Target, an SRPBCC domain-containing bacterial protein: MPHRFQSTEVELFEFLLEDEFEFNVPASAVWRALTTEIGQWWKAPYTLLSDTTEVRLEPTVGGRFMESCGGEDGALLGLVTEVVTERLIRIRILRPRAGVFPHEVCFTIDRPSEESSLLKLRHESWLKRGEHAEISKHSILTTWQSVLDDRLRKYLSSGGQTGA
Starting binder, a 65-residue minibinder: MEFLDREEIEEADAIIIRIYFVADDNEDEETKEDAKKALRAIKSGDVELLERLYDRLIRRVEEAQ

A model of the two together, with the target as the first chain:
Amino acid sequence: MPHRFQSTEVELFEFLLEDEFEFNVPASAVWRALTTEIGQWWKAPYTLLSDTTEVRLEPTVGGRFMESCGGEDGALLGLVTEVVTERLIRIRILRPRAGVFPHEVCFTIDRPSEESSLLKLRHESWLKRGEHAEISKHSILTTWQSVLDDRLRKYLSSGGQTGA
Amino acid sequence: MEFLDREEIEEADAIIIRIYFVADDNEDEETKEDAKKALRAIKSGDVELLERLYDRLIRRVEEAQ
Repeated sequence: MPHRFQSTEVELFEFLLEDEFEFNVPASAVWRALTTEIGQWWKAPYTLLSDTTEVRLEPTVGGRFMESCGGEDGALLGLVTEVVTERLIRIRILRPRAGVFPHEVCFTIDRPSEESSLLKLRHESWLKRGEHAEISKHSILTTWQSVLDDRLRKYLSSGGQTGA
Repeated sequence: MEFLDREEIEEADAIIIRIYFVADDNEDEETKEDAKKALRAIKSGDVELLERLYDRLIRRVEEAQ
């Protein structure tokens, strides 16, 4: 009987993405943008929920990574597992985007100078094989590129103001 | 919908991917297949097909609400 439940068993493989993004702002500005200011630039279509009005990331161990649409019906996306202020935030993603399984994201911020920063991303997840995996990889890669190298970069370039 | 610039196509790509995975979860094979065709249209630069499929996909999402 138990081997006949193989249809509920998902064959997964590890997907590791590591990337780096240079910014011409201090590490403290990148830290604030990623944490307390994340809701000012992380917006649709890169939110989990289509009606999300706010994304939040609480930079403390046990802090929440979450989305809300006003009120109590928000989505808890993950929990912060490690914080070194202005240098590292590690998040266990509990409710990932469609096509991705629970995983881990770690942001590390290096300080090559007082006026510049190097944001390092480590995304470690598990994917179903086949066509599903290729679409998931595409989604993960394009999301991080758009969110960090476009949306965050524009936000930081504007001096911390959205749009413009 | 007309896709006039690269930013609009990139945002459509993200939305279509979401639609694909929601359709996969709901076992909605027709929507799932249309989403895959739309992603291929983006890759091949077939803007006319992309516009038709995108409009169809968005209409289905709105009707499900």

The site on the target combines loop residues P45 to S50, A98, G99 and E131 with helix residues H132, I135, S136, H138, S139, T142, S146, D150, R151 and K154. It offers greasy patches, exposed backbone, and charges of both signs.

In the starting model, the binder's helix 1 does most of the work. F21 sits against A98, G99, H132, I135 and S136 of the target, and Y20 against I135. I17 covers H138 and S139, while A14 touches P45 and Y46. Around them, E11 forms a salt bridge with R151, D13 hydrogen-bonds to H138, and R18 hydrogen-bonds to the backbone of T47 and L48. From helix 2, K36 pairs with E131.

Every structure and every binding effect described here is computed by a prediction model; none has been measured in a laboratory. Each trial applies its swaps to the incumbent, the best design so far. Try to guess each answer before reading on.

Trial 1: What happens when helix 1 takes D13->I, I17->T and R18->K, and helix 2 takes K36->R?

Prediction: the set ranks far worse, so the incumbent stays. The model no longer places the binder with confidence, leaving no new contacts to read. At stake are D13's bond to H138, I17's packing on H138 and S139, R18's backbone bonds and K36's salt bridge. One likely factor is that isoleucine cannot replace the hydrogen bond D13 makes, but the swaps are not separated.

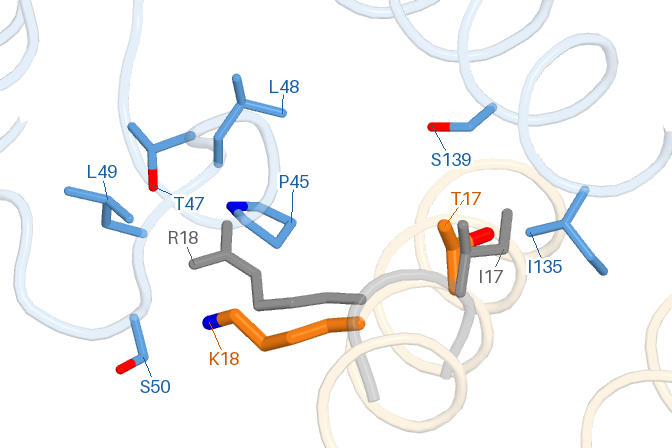
R18->K and I17->T near target residues P45, T47, L48, L49, S50, I135 and S139, with the old side chains gray, the new ones orange and the target blue. Throughout, dashed lines are the polar contacts of just the one model drawn; the text goes by what most predictions agree on, which may be fewer bonds.

Trial 2: What do four helix 1 swaps do together: E10->Q, E11->R, R18->Y and F21->M?

Prediction: binding is strongly impaired, and the incumbent is kept. Again the binder has no dependable placement. E10 had only a marginal approach to Y46, but E11 held R151, R18 held the T47 and L48 backbone, and F21 filled the patch around A98 and I135. E11->R probably hurts by setting positive charge against the target's positive R151, though blame cannot be divided.

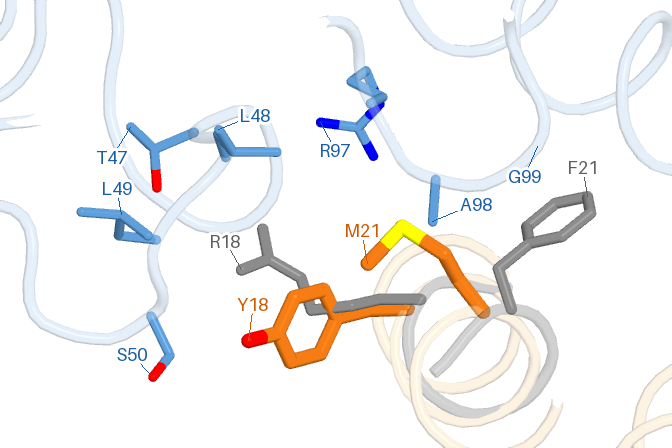
F21->M and R18->Y, laid onto the earlier design's pose, near target residues T47 to S50 and R97 to G99.

Trial 3: What if only two neighbors on helix 1 change, R18->M and F21->Y?

Prediction: the predicted effect is strongly negative, and the incumbent remains. The model loses its confident binding arrangement, so the fate of R18's backbone bonds and F21's packing is unknown. Methionine's side chain cannot supply R18's hydrogen bonds, a plausible part of the loss. Whether F21->Y adds to it is not isolated.

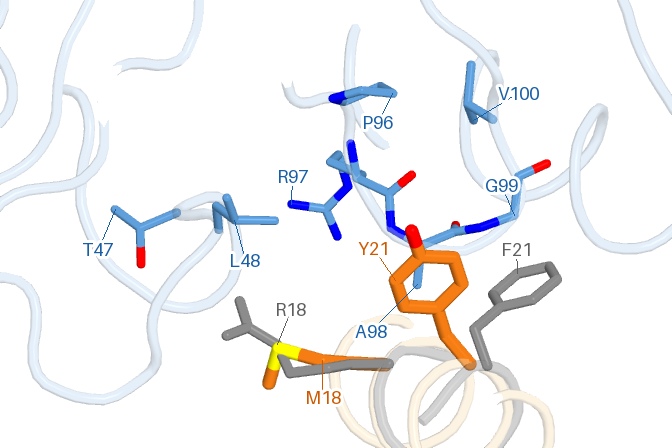
F21->Y and R18->M, laid onto the earlier design's pose, near target residues T47, L48 and P96 to V100.

Trial 4: What follows from more aromatic rings on helix 1, with E11->R, D13->F, Y20->F and F21->W?

Prediction: the combination is computed to be highly unfavorable, and the incumbent stands. No trustworthy pose emerges. The swaps remove the acids that met R151 and H138, and alter the two rings facing I135. Perhaps tryptophan is too large for the space F21 fills, but four simultaneous swaps leave that open.

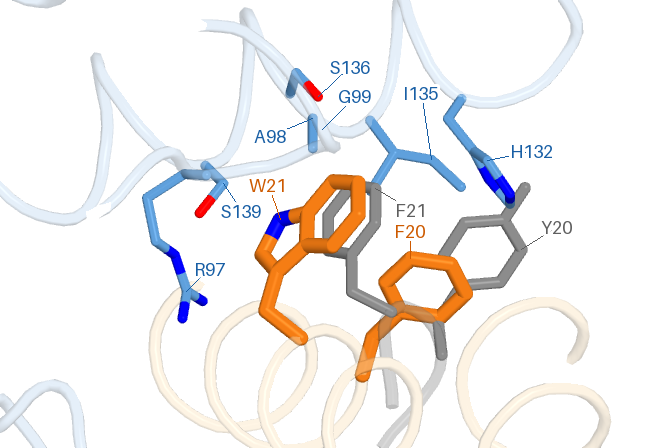
F21->W and Y20->F near target residues R97, A98, G99, H132, I135, S136 and S139.

Trial 5: What does a single swap toward the start of helix 1, E10->Q, do?

Prediction: binding is improved, and Q10 joins the incumbent. The old E10 only grazed Y46; Q10 makes slight contact with Y46, S146 and D150. A neutral side chain may sit more easily near the target's negative D150 than glutamate does. The contacts are small, so this is a modest explanation.

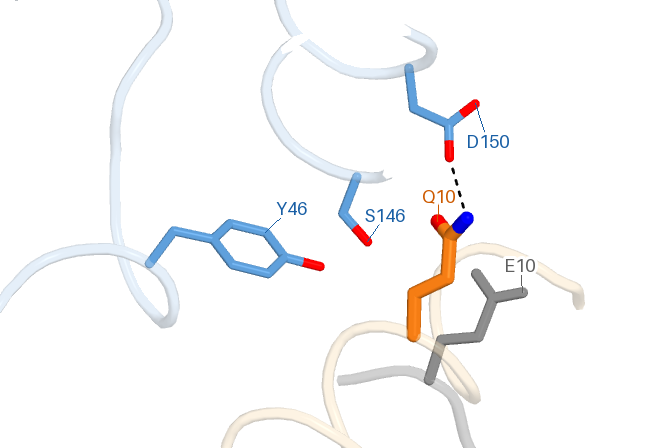
E10->Q near target residues Y46, S146 and D150.

Trial 6: How does the incumbent take four helix 1 swaps that mostly keep the type of side chain: R6->K, D13->E, I15->M and F21->M?

Prediction: this version ranks far worse, and nothing is carried forward. The pose is lost. Before, R6 was only marginally near D150, D13 bonded to H138 and T142, I15 packed on P45, and F21 filled its patch. Methionine lacks phenylalanine's flat ring, which may matter at position 21, but the set does not isolate it.

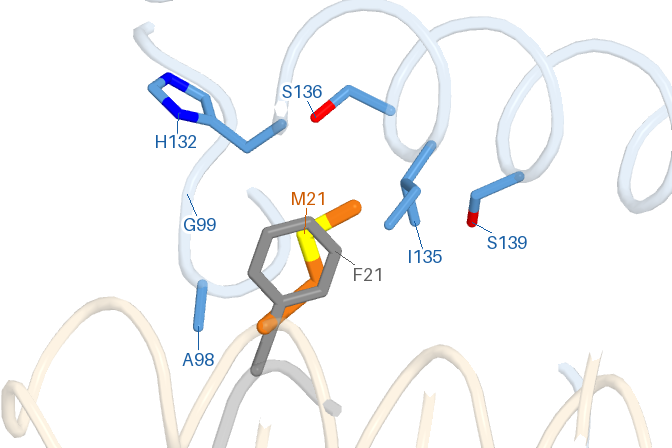
F21->M near target residues A98, G99, H132, I135, S136 and S139.

Trial 7: What does E7->N do near the start of helix 1?

Prediction: predicted binding is reduced, so E7 stays. E7 forms salt bridges with R151 and K154; N7 makes only slight contact with D150 and K154. Farther along, Y20 also loses a hydrogen bond to E131. The simplest inference is that neutral asparagine cannot replace glutamate's charge beside two basic residues.

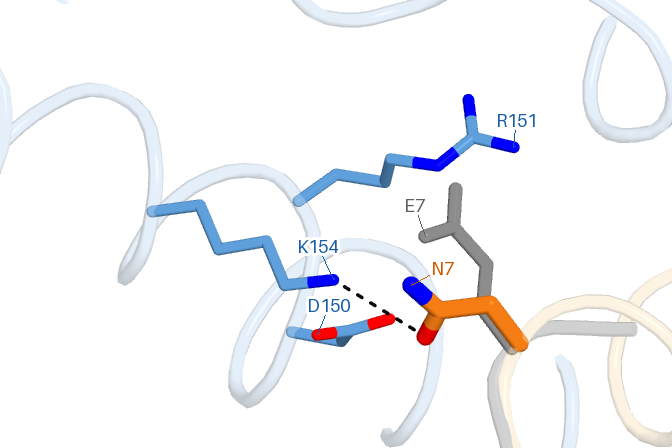
E7->N near target residues D150, R151 and K154.

Trial 8: What happens at the far end of helix 1 with V22->T and D24->S?

Prediction: the pair ranks better and becomes part of the incumbent. Position 22 has no steady target contact before or after. S24 keeps D24's hydrogen bond to H132 but not its packing there, while Y20 now both bonds to and packs on H132. E11 gains contact with Y46; F21 loses G99, and K36 loses its salt bridge with E131. Smaller serine may leave Y20 more room at H132, but the two swaps are untested apart.

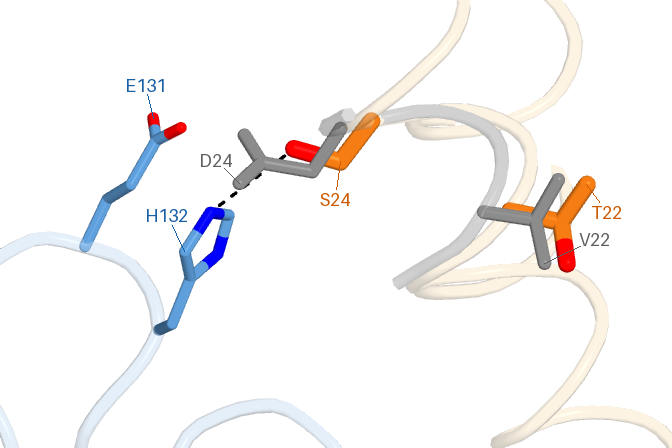
D24->S and V22->T near target residues E131 and H132.

Trial 9: What if two isoleucines on helix 1 become tyrosines, I15->Y and I17->Y?

Prediction: binding is severely impaired, and both isoleucines stay. Yet the new residues do touch the target: Y15 still packs on P45, and Y17 reaches I135 as well as H138 and S139. The losses lie elsewhere: E11 leaves Y46, D13 no longer packs on H138, and R18 drops its bond to the L48 backbone. The bulkier side chains may disturb their neighbors.

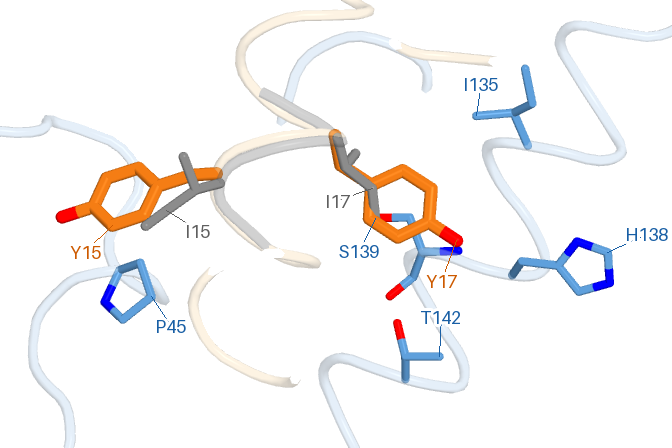
I17->Y and I15->Y near target residues P45, I135, H138, S139 and T142.

Trial 10: What does D13->Q do in the middle of helix 1?

Prediction: the swap is computed to be unfavorable, and D13 remains. Q13 still bonds to and packs on H138, but the bond to T142 goes. R6 and Q10 also lose their polar links to D150, E7 comes close to that like charge, and I17 leaves H138. Glutamine is longer and uncharged, so it may not fit this spot as aspartate does.

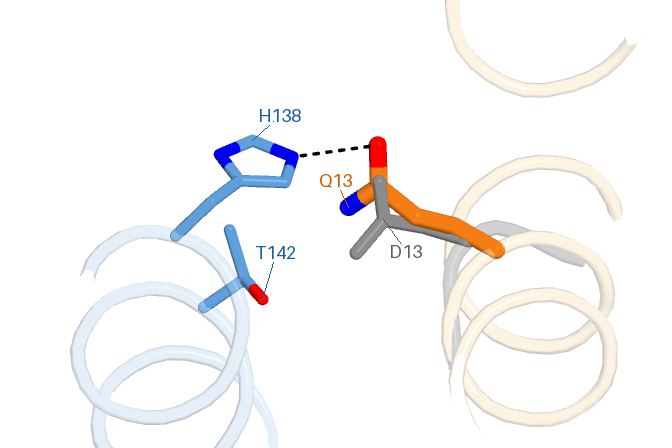
D13->Q near target residues H138 and T142.

Trial 11: What happens when the adjacent rings change, Y20->N and F21->Y?

Prediction: the double swap ranks far worse, and the incumbent is unchanged. No reliable pose remains. Y20 had bonded to H132 and packed on H132 and I135, while F21 covered A98, H132 and I135. Asparagine has no ring to cover that surface, a likely weakness, though the share due to F21->Y is unknown.

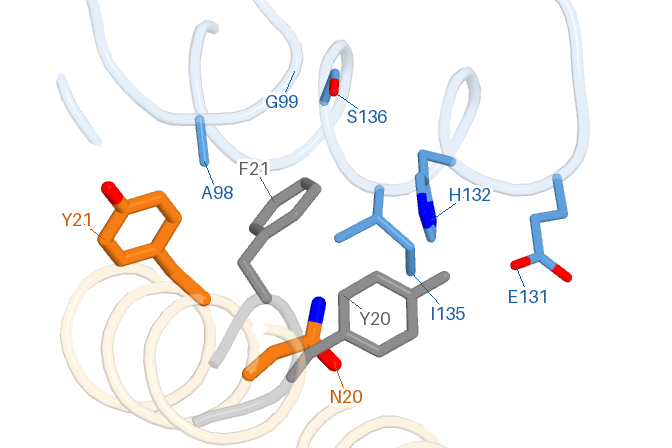
F21->Y and Y20->N, laid onto the earlier design's pose, near target residues A98, G99, E131, H132, I135 and S136.

Trial 12: What is the effect of R6->Y, E11->D, R18->Q and F21->L along helix 1?

Prediction: the effect is strongly negative, and the incumbent holds. The model finds no settled arrangement. R6 had paired with D150, E11 with R151, and R18 had bonded to the backbone of P45, T47 and L48 despite sitting near the like-charged R97. E11->D keeps the charge on a shorter side chain, which may not reach as well; the other swaps could matter equally.

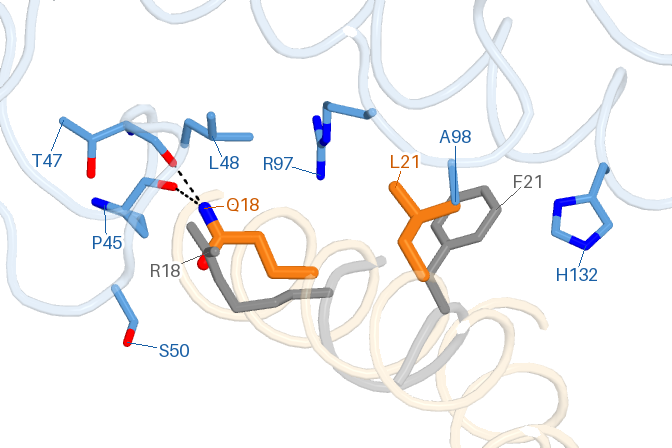
R18->Q and F21->L near target residues P45, T47, L48, S50, R97, A98 and H132.

Trial 13: What if E7 becomes proline, E7->P?

Prediction: predicted binding falls sharply, and E7 is retained. P7 has no steady target contact, so the salt bridges with R151 and K154 vanish. R6 and Q10 lose their links to D150, and E11 leaves Y46. Proline removes the charge and also tends to disrupt helices, which could explain the wider damage.

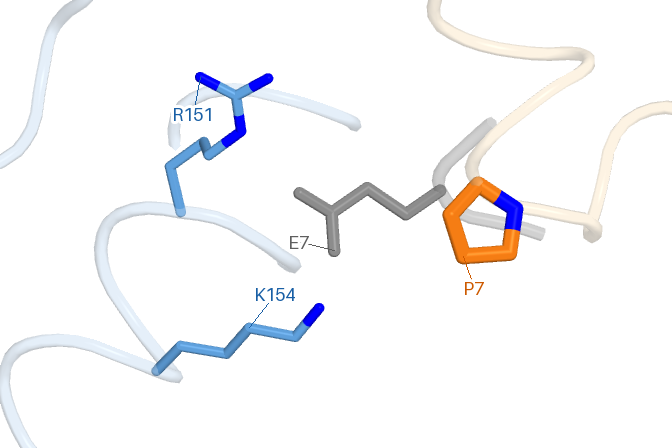
E7->P near target residues R151 and K154.

Trial 14: What does removing one hydroxyl from helix 1, Y20->F, do?

Prediction: the variant ranks worse, so Y20 stays. F20 still packs on H132 and I135, but the hydrogen bond to H132 is gone. F21 gains S136 and K36 regains E131, while E11 loses Y46. Since the ring's packing survives, the missing hydroxyl is the likeliest cause.

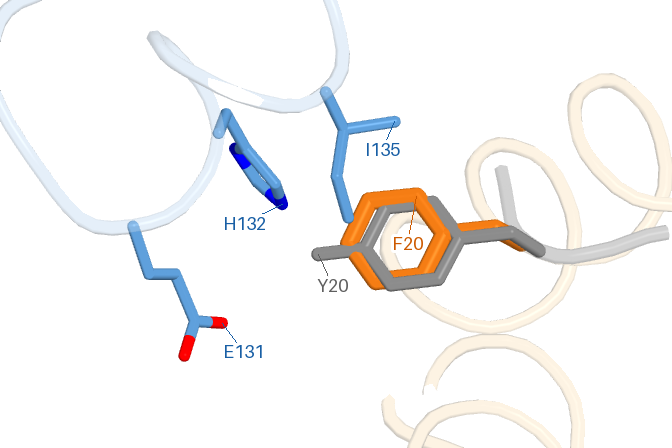
Y20->F near target residues E131, H132 and I135.

Trial 15: And what if the same residue becomes histidine, Y20->H?

Prediction: this swap too is predicted to impair binding, and the incumbent keeps Y20. H20 packs on I135 but loses both contacts with H132. K36 regains E131, while E11 leaves Y46 and R18 loses the L48 backbone. Histidine's smaller ring probably covers less of the surface.

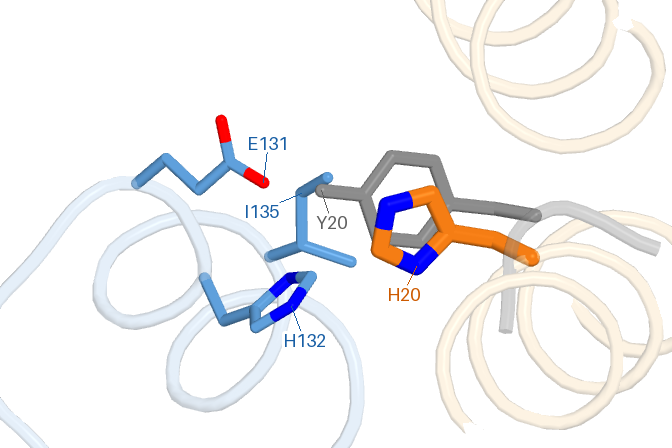
Y20->H near target residues E131, H132 and I135.

Trial 16: What happens with F21->T on helix 1 and K32->V on helix 2?

Prediction: binding is greatly reduced, and neither swap is kept. The binder's placement becomes uncertain. F21 had packed on A98, H132 and I135, and K32 had paired with E131. Threonine is much smaller than phenylalanine and probably leaves the patch poorly filled; the cost of losing K32's charge is not separated.

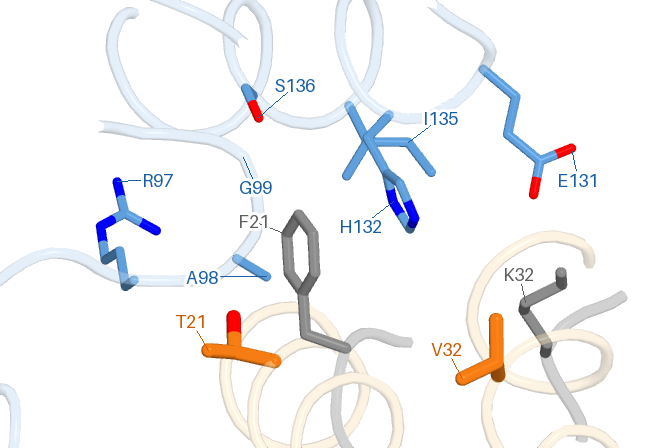
F21->T and K32->V near target residues R97, A98, G99, E131, H132, I135 and S136.

Trial 17: What do R6->K, Q10->D and I17->V on helix 1 do together with E30->R on helix 2?

Prediction: the set ranks better, and all four swaps enter the incumbent. The contacts do not explain why. R6's salt bridge and Q10's hydrogen bond to D150 disappear; K6 has no steady contact, and D10 only skims Y46 and S146. E7 now sits near the like-charged D150. V17 trades H138 for I135 and keeps S139, while position 30 touches nothing steadily in either version. No single swap can take the credit.

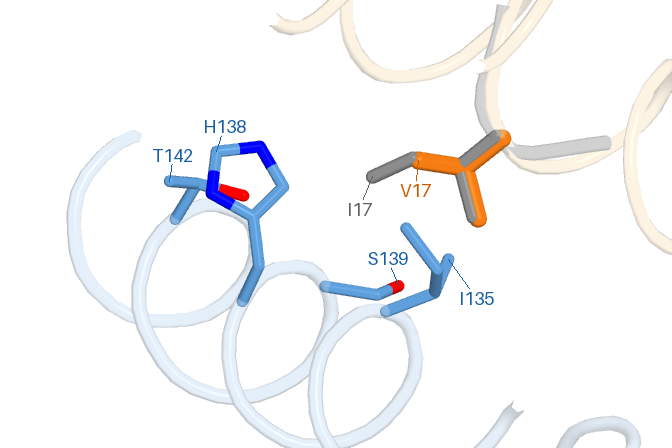
I17->V near target residues I135, H138, S139 and T142.

Trial 18: What follows from E11->L, D13->N and Y20->R on helix 1, plus K32->E on helix 2?

Prediction: the group is computed to be very unfavorable, and the incumbent stays. No confident placement survives. The swaps touch E11's pairing with R151, D13's bond to H138, Y20's contacts with H132 and I135, and K32's salt bridge with E131. K32->E puts negative charge opposite negative E131, a probable penalty among several.

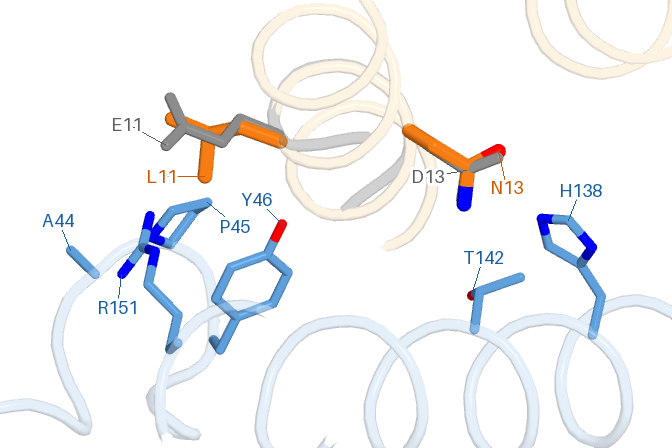
E11->L and D13->N, laid onto the earlier design's pose, near target residues A44, P45, Y46, H138, T142 and R151.

The trials end with the design from trial 17 as the overall best. It carries R6->K, E10->D, I17->V, V22->T, D24->S and E30->R relative to the start, and its predicted binding ranks far better.

Final binder: MEFLDKEEIDEADAIIVRIYFTASDNEDERTKEDAKKALRAIKSGDVELLERLYDRLIRRVEEAQ

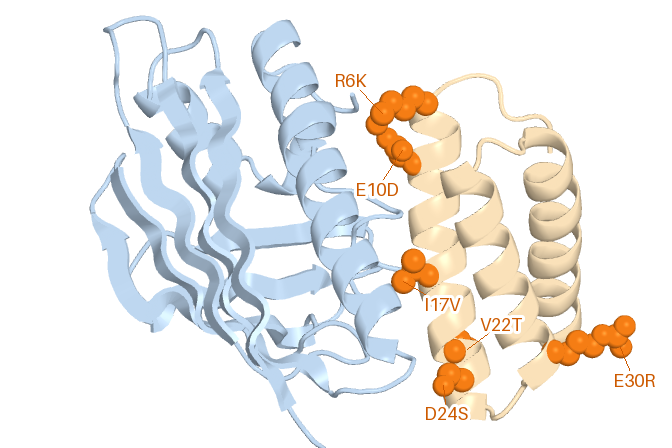
The whole final complex, with the target pale blue, the binder pale orange and the side chains that differ from the start shown as orange spheres.

What do the predictions favor against this target? First, aromatic rings at the center. Y20 needs both its ring and its hydroxyl, since phenylalanine and histidine each rank worse alone. F21 covers A98, H132 and I135; every set that replaces it ranks far worse, though always with other swaps present.

Second, acids facing the basic patch. E7 pairs with R151 and K154, and neither asparagine nor proline serves there. E11 also meets R151, and sets that change it fail, without isolating it. D13 suits H138 better than glutamine does.

Third, a long polar side chain at R18 for the backbone of P45, T47 and L48. Lysine, glutamine, methionine and tyrosine all appear in failing sets, so arginine is the safest choice rather than a proven need.

Fourth, compact greasy residues beside the rings: A14 and I15 near P45, V17 on I135 and S139, and L39 on I135. Tyrosines at 15 and 17 together rank far worse; A14 and L39 are never tested. S24 can bond to H132, and K32 gives E131 a positive partner.

Avoid like charges opposite R151 or E131, proline at position 7, and polar or undersized replacements for the central rings. The edge positions 6, 10, 22 and 30 seem more tolerant, but most of their gains come in groups, so their separate value remains open.